User: What surface of the target does this nanobody cover?

Reply: It covers a mostly helical patch of excinuclease ABC subunit B from Roseobacteraceae (the sequence may be just one domain), formed by stretches near both ends of the chain. Structures and binding effects here are model predictions, so experiments might show something different.

User: Here are the sequences, each numbered sequentially rather than by an antibody scheme.

Target: MLKPLILLLTALTLTACTPLQNCTYRATRDFRALEHDIRETEEALSRGYRIERRTVPRRIFTTCVRRDPATQKPITFPCRDTVFRTETIRIPINRAVEARKLAEYRAALPAAQARAVAGTRQCEAAYPEDA

Starting nanobody: QVQLQESGGGLVQSGGSLRLSCAASRNISSFYRMGWYRQAPGNQRELVASISFVGVINYVDSVKGRFTISRDIAENTVYLQMNSLNPEDTAVYYCKGRPWFGSPSETYWGKGTQVTVSS

Predicted starting complex, target first:
Amino acid sequence: MLKPLILLLTALTLTACTPLQNCTYRATRDFRALEHDIRETEEALSRGYRIERRTVPRRIFTTCVRRDPATQKPITFPCRDTVFRTETIRIPINRAVEARKLAEYRAALPAAQARAVAGTRQCEAAYPEDA
Amino acid sequence: QVQLQESGGGLVQSGGSLRLSCAASRNISSFYRMGWYRQAPGNQRELVASISFVGVINYVDSVKGRFTISRDIAENTVYLQMNSLNPEDTAVYYCKGRPWFGSPSETYWGKGTQVTVSS
């Protein structure tokens, strides 16, 4: 009985898109990921570090309210809470390692592009309504 | 909000050339397909040329060999080079962008640029 829930969740993500959009997005997935990796590696080599964004819990001091048992009036007191923050982290690089990664990504790019082109043409043949 | 702005239209003699530009207010990689459409008075808007994210190009038959669509991702611009123009090419030319996500109603159009070809 778990499959119906999974299908419902995937249906919600697809309701705004046409079949051509979905087909083309899937067909270009590897190419888009590889271009992203090339760009990230080029930028890392240019600036000397990688950027990573993490959502981390942080303990903060804030003000809470409780009821004074003697007076029944609200009183404030310091308390701790956990909130989630997005942090940008700079990760040092090894330039030789990053240069090797870049060369590997660039070597893979022509084949990924050829598959993306072939897949896009197939999508357009299957869903020709929207050029 | 995405805005598309055409430029490069004007008056040209038959046999002449024009280059249209469509500047986008955000990265054109956010579109899975961009293209040029034209509308002459009394006619429906028709496709002229389109280019996909990966560079797959389509032309209407009447412009094949005369028009060339291209793009510059770094400049967020799509171009239409129009050569060997004739009076039948006279129209308002519109830039269109189709984003990766959204219904067909989320298609983006420019305001258009007039191209007039005199005999």
């Amino acid at each position: 009985m778990l499959k119906p829930l999974i299908l419902l969740l995937t249906a919600l993500t697809l309701t705004a898109c046409t079949p051509l959009q979905n087909c083309t997005y899937r067909a270009t997935r590897d190419f888009r990921a590889l271009e992203h990796d090339i760009r990230e590696t080029e930028e890392a080599l240019s600036r000397g570090y990688r950027i990573e964004r993490r959502t981390v819990p942080r303990r903060i001091f804030t003000t809470c309210v409780r009821r004074d048992p003697a007076t029944q009036k609200p009183i404030t007191f310091p308390c701790r809470d956990t909130v989630f923050r997005t942090e940008t982290i700079r990760i040092p690089i090894n330039r030789a390692v990053e240069a090797r990664k870049l060369a590997e990504y660039r070597a893979a790019l022509p084949a990924a592009q050829a598959r993306a082109v072939a897949g896009t043409r197939q999508c357009e043949a299957a869903y020709p309504e929207d050029a | 909000q995405v805005q598309l702005q055409e430029s490069g239209g004007g008056l040209v003699q038959s046999g002449g050339s024009l280059r249209l530009s469509c500047a986008a207010s955000r990265n054109i990689s956010s579109f899975y397909r961009m293209g040029w459409y034209r509308q002459a008075p009394g006619n429906q808007r028709e496709l002229v040329a389109s280019i996909s994210f990966v560079g797959v190009i389509n032309y209407v038959d009447s412009v094949k060999g005369r028009f060339t669509i291209s793009r510059d991702i770094a400049e967020n611009t799509v171009y239409l080079q129009m050569n060997s123009l004739n009076p039948e090419d006279t129209a308002v030319y519109y830039c269109k962008g189709r984003p990766w996500f959204g219904s067909p109603s989320e298609t983006y159009w420019g305001k258009g640029t007039q191209v007039t070809v005199s005999s």

What does Val54→Leu + Trp100→Arg do to the binder?

Reply: Val54 in CDR2 nestles among target Thr28, Phe31, Ala116, Val117 and Thr120, while Trp100 in CDR3 lies against target Thr24, Tyr25, Thr28 and Arg32. The pair is expected to reduce affinity. No reliable binding pose emerges, and neither replacement can be blamed alone.

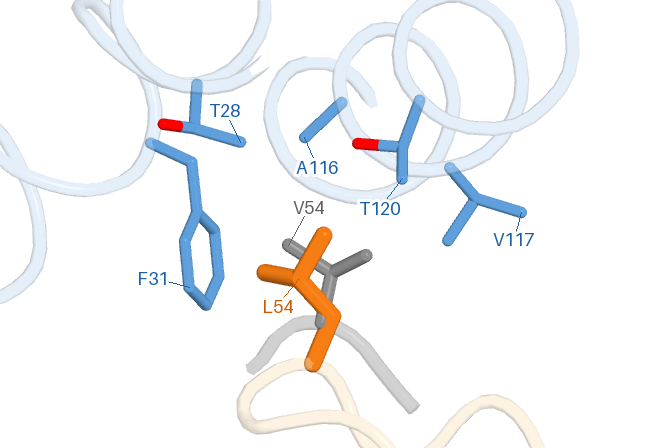
Val54→Leu near target Thr28, Phe31 and Val117, with the old side chain gray, the new one orange and target residues blue. Here and below, any dashes link polar atoms that lie close in one sampled model; some don't hold up in repeat predictions, and the text doesn't count them.

User: And Val56→Asp?

Reply: Val56 in CDR2 touches target Val117, Thr120 and Arg121. The modelled interaction gets weaker, and the pose is uncertain. Burying a charge against Val117 probably costs more than nearby Arg121 can repay.

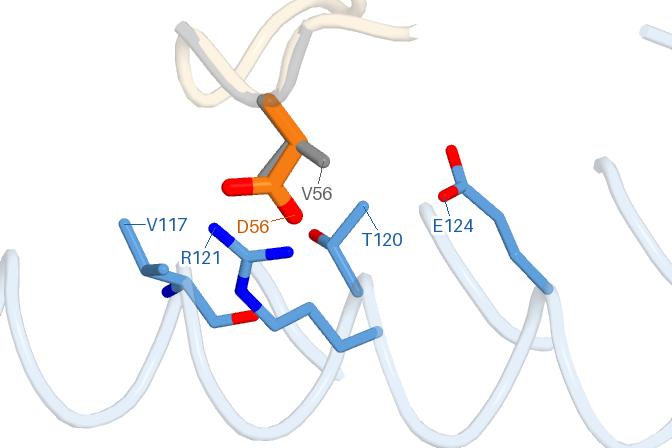
Val56→Asp laid onto the earlier pose, near target Val117, Thr120 and Arg121.

User: What about Val54→Phe + Arg98→Asn?

Reply: Val54 sits between the target's helices, and Arg98 in CDR3 forms a salt bridge with target Asp130. This variant is expected to be a weaker binder. It cannot be placed reliably; crowding, the lost charge or both could be responsible.

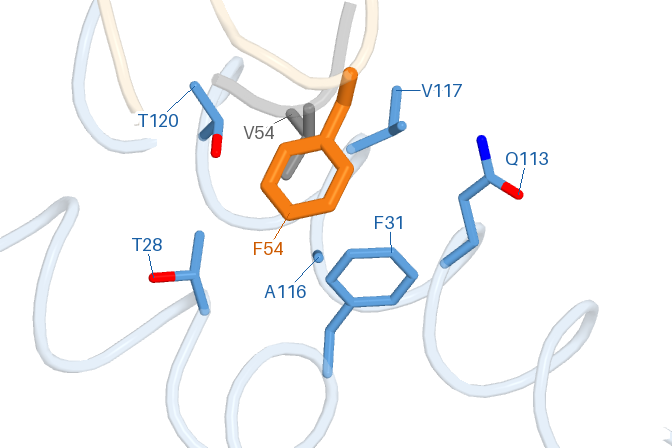
Val54→Phe near target Thr28, Phe31 and Val117.

User: How does Val56→Met + Gly102→Ser fare?

Reply: Val56 rests on target Val117, Thr120 and Arg121, and Gly102 in CDR3 only grazes target Ala16, Cys17 and Gln21. Together the replacements are expected to hurt. With no dependable pose, their effects cannot be separated.

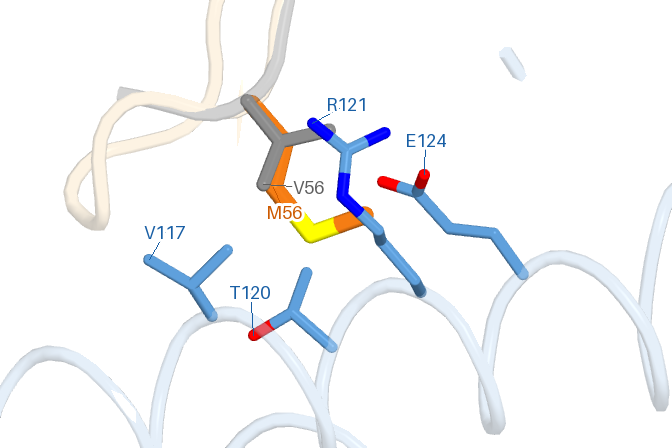
Val56→Met laid onto the earlier pose, near target Val117, Thr120 and Arg121.

User: What happens with Tyr32→Val?

Reply: The binder's Tyr32, in CDR1, leans on target Gln21 and hydrogen-bonds to target Asp130. Valine is expected to reduce affinity. The pose becomes doubtful, perhaps because this parent sequence relies on contacts that valine cannot make.

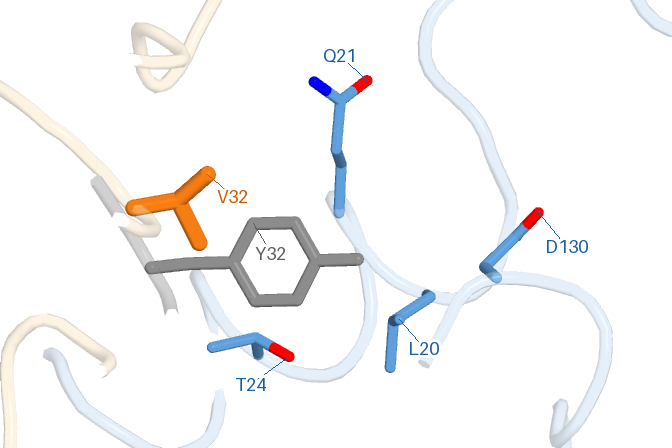
Tyr32→Val near target Gln21 and Asp130.

User: And Val54→Trp?

Reply: Val54 occupies the hollow by target Thr28, Phe31 and Val117. The modelled interaction gets weaker, with no convincing pose. This replacement comes alone, so it suggests more directly that the hollow has little spare room.

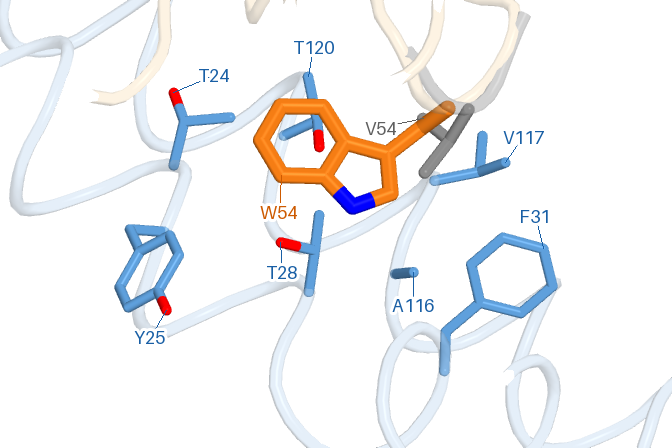
Val54→Trp laid onto the earlier pose, near target Thr28, Phe31 and Val117.

User: What about Val54→Pro + Val56→Ile?

Reply: The two valines share target Val117 and Thr120, with Val54 also meeting Thr28, Phe31 and Ala116, and Val56 meeting Arg121. The pair is expected to enhance affinity and becomes the parent sequence.

Pro54 keeps valine's partners except Phe31 and gains a backbone hydrogen bond to target Gln113. Ile56 keeps the same partners, and the backbone of binder Ile73 now bonds to target Arg39. Compact proline may steady the loop while isoleucine adds nonpolar surface, but the credit cannot be divided.

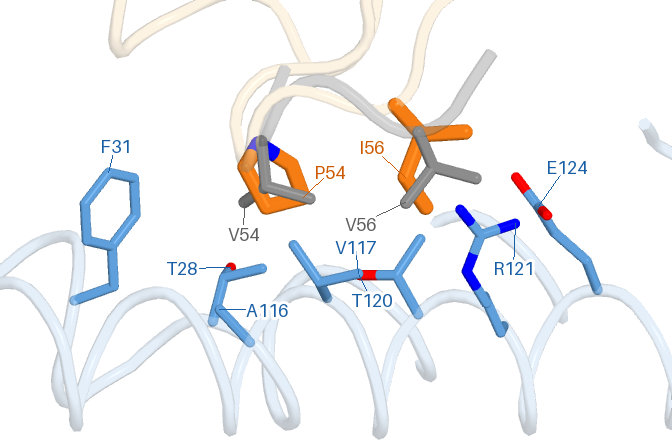
Val54→Pro + Val56→Ile near target Thr28, Ala116, Val117, Thr120 and Arg121.

User: What does Trp100→Tyr do?

Reply: Trp100 covers target Thr24, Tyr25, Thr28 and Arg32, and its backbone bonds to Gln21. The variant is expected to be a stronger binder, so it is carried forward.

Tyr100 still lies against Thr24, Tyr25 and Arg32, and now hydrogen-bonds to Thr28. Binder Arg98 gains a bond to the backbone of target Asp130, while the Pro54 contact with Thr120 and the Ile73 bond disappear. A ring bearing a hydroxyl seems to suit this partly polar surface.

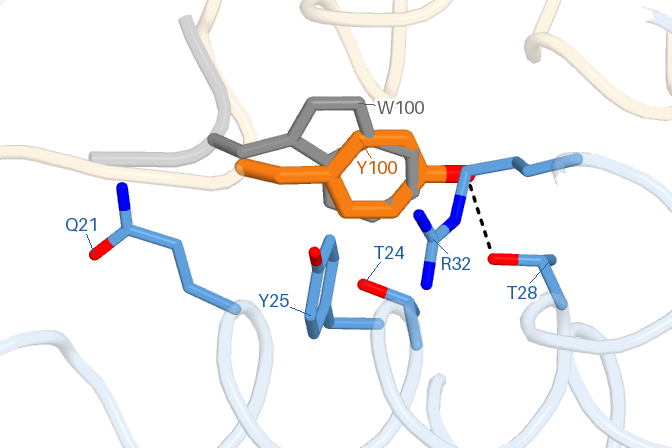
Trp100→Tyr near target Thr24, Tyr25, Thr28 and Arg32.

User: And Tyr100→Phe?

Reply: Tyr100 combines ring packing with its hydrogen bond to target Thr28. The modelled interaction gets much weaker. Phe100 retains the packing and makes a backbone bond to target Gln21, while binder Phe53 and Pro54 pick up target Thr28 and Thr120, respectively. The bond to Thr28 is gone, however, and since only the hydroxyl is removed, that bond probably matters greatly.

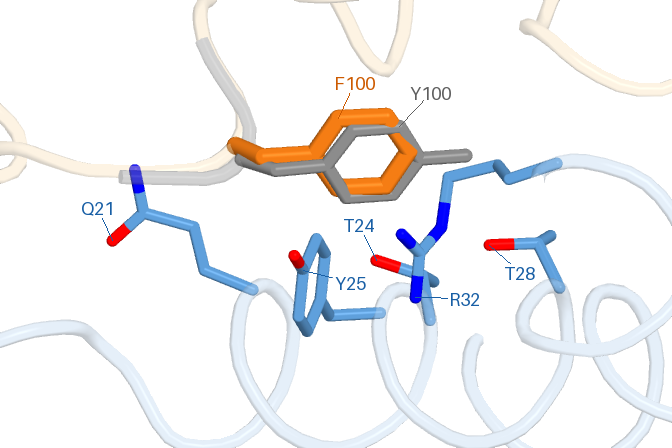
Tyr100→Phe near target Gln21, Tyr25 and Thr28.

User: How about Phe101→Arg?

Reply: Phe101 in CDR3 touches target Tyr25. Arginine is expected to help and joins the parent sequence. It keeps Tyr25, reaches target Cys17 and hydrogen-bonds to target Asn22, while binder Tyr100 settles against Thr28. Its long chain likely preserves the packing while its polar tip makes a bond that phenylalanine cannot.

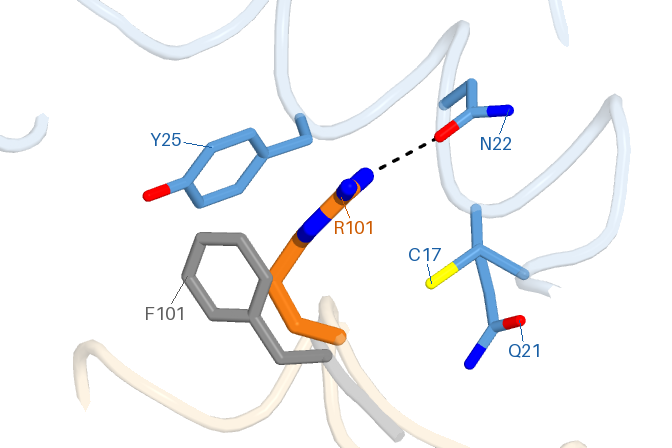
Phe101→Arg near target Cys17, Asn22 and Tyr25.

User: What happens with Gly102→Asp?

Reply: Gly102 now makes a backbone hydrogen bond to target Gln21. Aspartate is expected to reduce affinity sharply, and no trustworthy pose remains. This close approach may leave no room for a side chain, or may need glycine's flexibility.

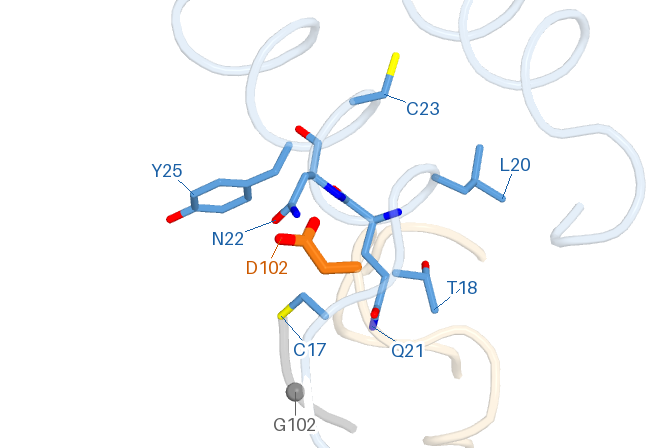
Gly102→Asp laid onto the earlier pose, near target Cys17, Gln21 and Asn22.

User: And Tyr32→Asn + Tyr100→Asn?

Reply: Binder Tyr32 now touches target Leu20, Thr24 and Glu124, hydrogen-bonding to Glu124. Tyr100 spans target Thr24, Tyr25, Thr28 and Arg32. This variant is expected to be a far weaker binder, and its placement is uncertain. Asparagine is probably too short to do Tyr100's job, though the two replacements are not separated here.

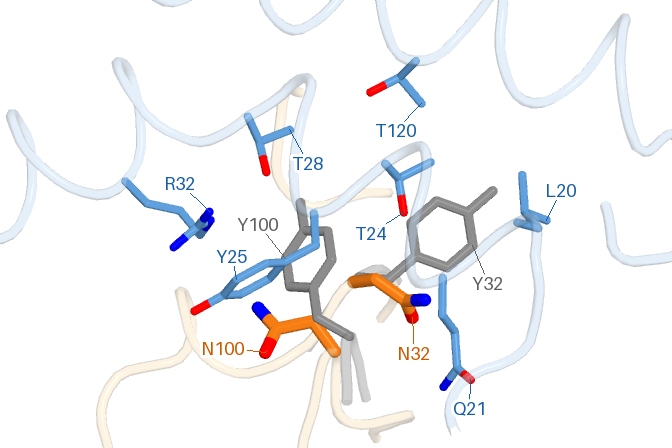
Tyr32→Asn + Tyr100→Asn near target Leu20, Thr24, Tyr25 and Thr28.

User: What about Phe53→Tyr?

Reply: Phe53 in CDR2 lies against target Phe31, Arg32 and Glu35. The added hydroxyl is expected to hurt. Tyr53 touches the same residues, so the contacts do not explain the loss.

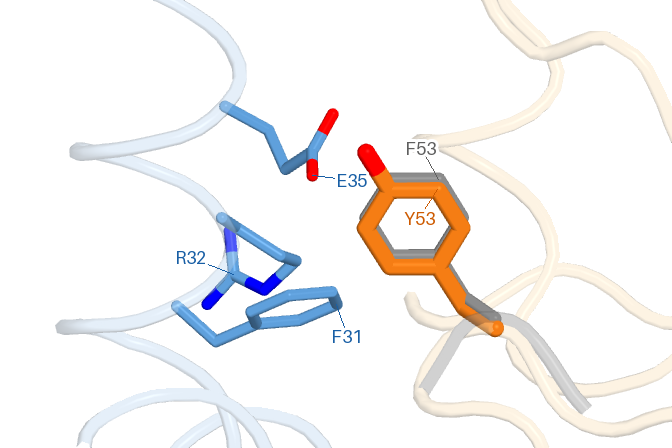
Phe53→Tyr near target Phe31, Arg32 and Glu35.

User: And Pro54→Leu?

Reply: In this parent sequence, Pro54 meets target Thr28, Phe31, Ala116 and Val117, and its backbone bonds to Gln113. The modelled interaction gets much weaker, without a reliable pose. Like the earlier bulky replacements here, leucine probably overfills the hollow, and it also gives up proline's rigidity.

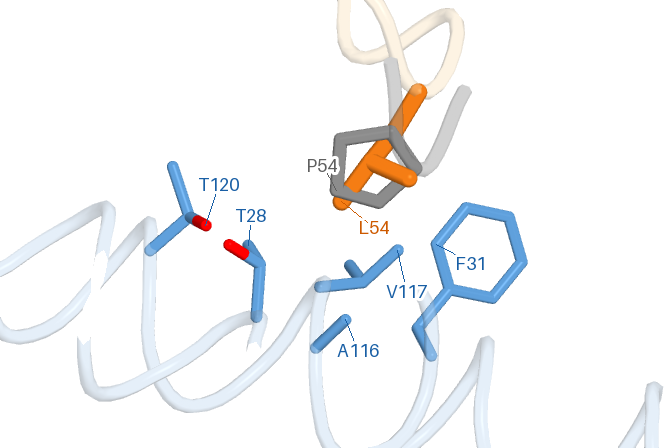
Pro54→Leu near target Thr28, Phe31, Ala116 and Val117.

User: How does Phe53→Leu fare?

Reply: Phe53 spreads its ring across target Phe31, Arg32 and Glu35. Leucine is expected to hurt considerably. It keeps Phe31 and Arg32 but misses Glu35, suggesting that a flat ring covers this surface better.

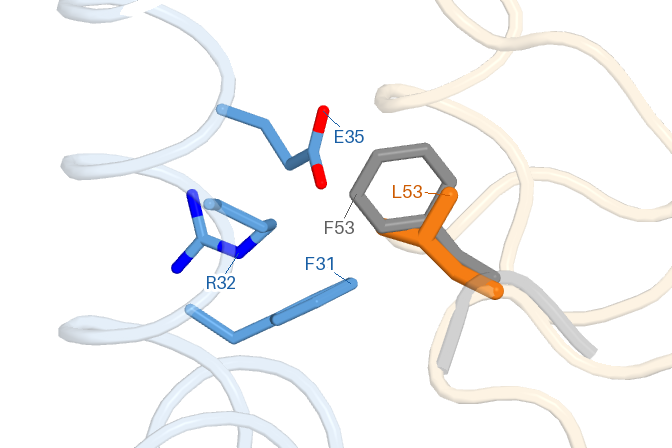
Phe53→Leu near target Phe31, Arg32 and Glu35.

User: What does Tyr32→Ser do?

Reply: Binder Tyr32 contacts target Leu20, Thr24 and Glu124. Predicted affinity is about unchanged, and the parent sequence stays. Ser32 makes no lasting contact, and binder Pro99 loses its backbone bond to target Gln21, so the contacts do not explain the tolerance. Since valine is predicted to hurt in the starting design, the effect may depend on both the replacement and the surrounding sequence.

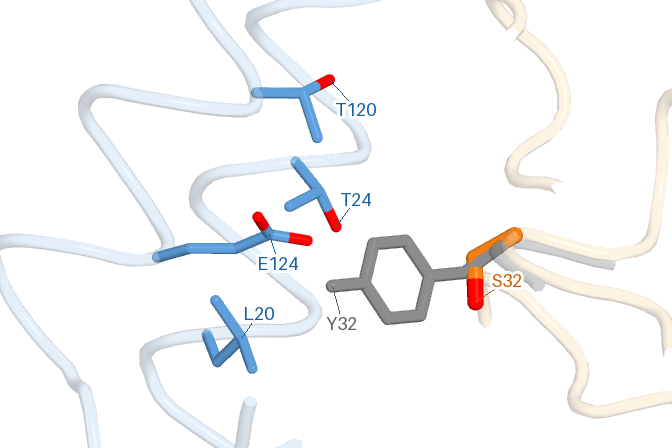
Tyr32→Ser near target Leu20, Thr24 and Glu124.

User: And Phe53→Ile?

Reply: Phe53 again starts out against target Phe31, Arg32 and Glu35. Isoleucine is expected to make a much weaker binder, with no dependable pose. As with leucine, being nonpolar seems insufficient without the ring.

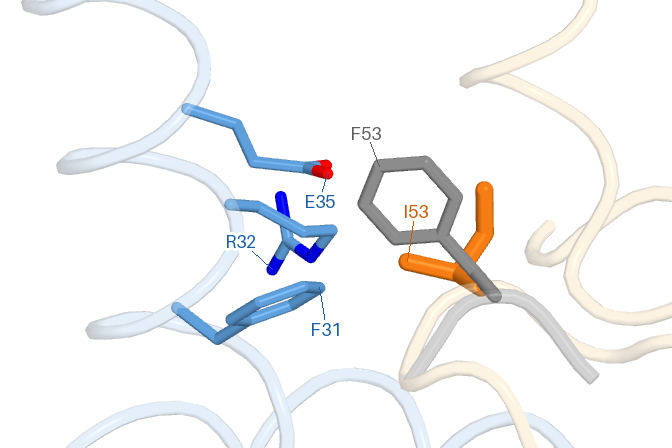
Phe53→Ile near target Phe31, Arg32 and Glu35.

User: Which design comes out best?

Reply: The one carrying Val54→Pro + Val56→Ile + Trp100→Tyr + Phe101→Arg. It is expected to be a far stronger binder than the start, and its interface is predicted with confidence.

Final nanobody: QVQLQESGGGLVQSGGSLRLSCAASRNISSFYRMGWYRQAPGNQRELVASISFPGIINYVDSVKGRFTISRDIAENTVYLQMNSLNPEDTAVYYCKGRPYRGSPSETYWGKGTQVTVSS

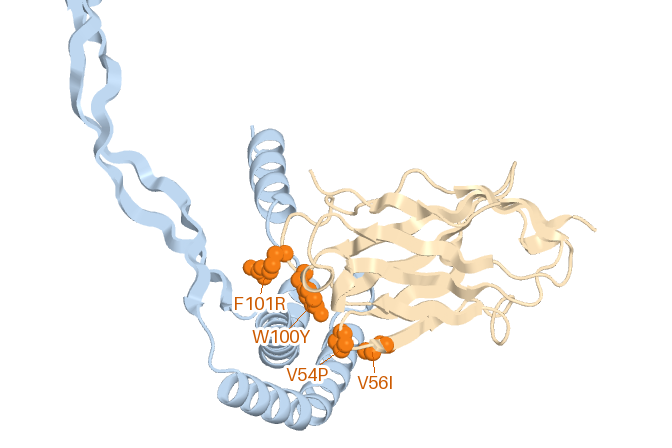
The whole final complex, with the target pale blue, the binder pale orange and side chains that differ from the start as orange spheres.

User: So what does this target want from a binder?

Reply: In CDR2, the predictions favor phenylalanine at 53 against target Phe31 and Arg32, and a compact residue at 54 between the helices. Proline there works together with nonpolar isoleucine at 56, beside target Val117.

In CDR3, they favor packing combined with hydrogen bonds: tyrosine at 100 for target Thr28, arginine at 101 for target Tyr25 and Asn22, and glycine at 102 beside target Gln21. Binder Arg33 keeps a salt bridge to target Glu124, though no variant tests it, while binder Tyr32 can give way to serine in the best design.

The predictions disfavor bulk at 54, aspartate at 56 or 102, removing the hydroxyl at 100, and either adding a hydroxyl or losing the ring at 53.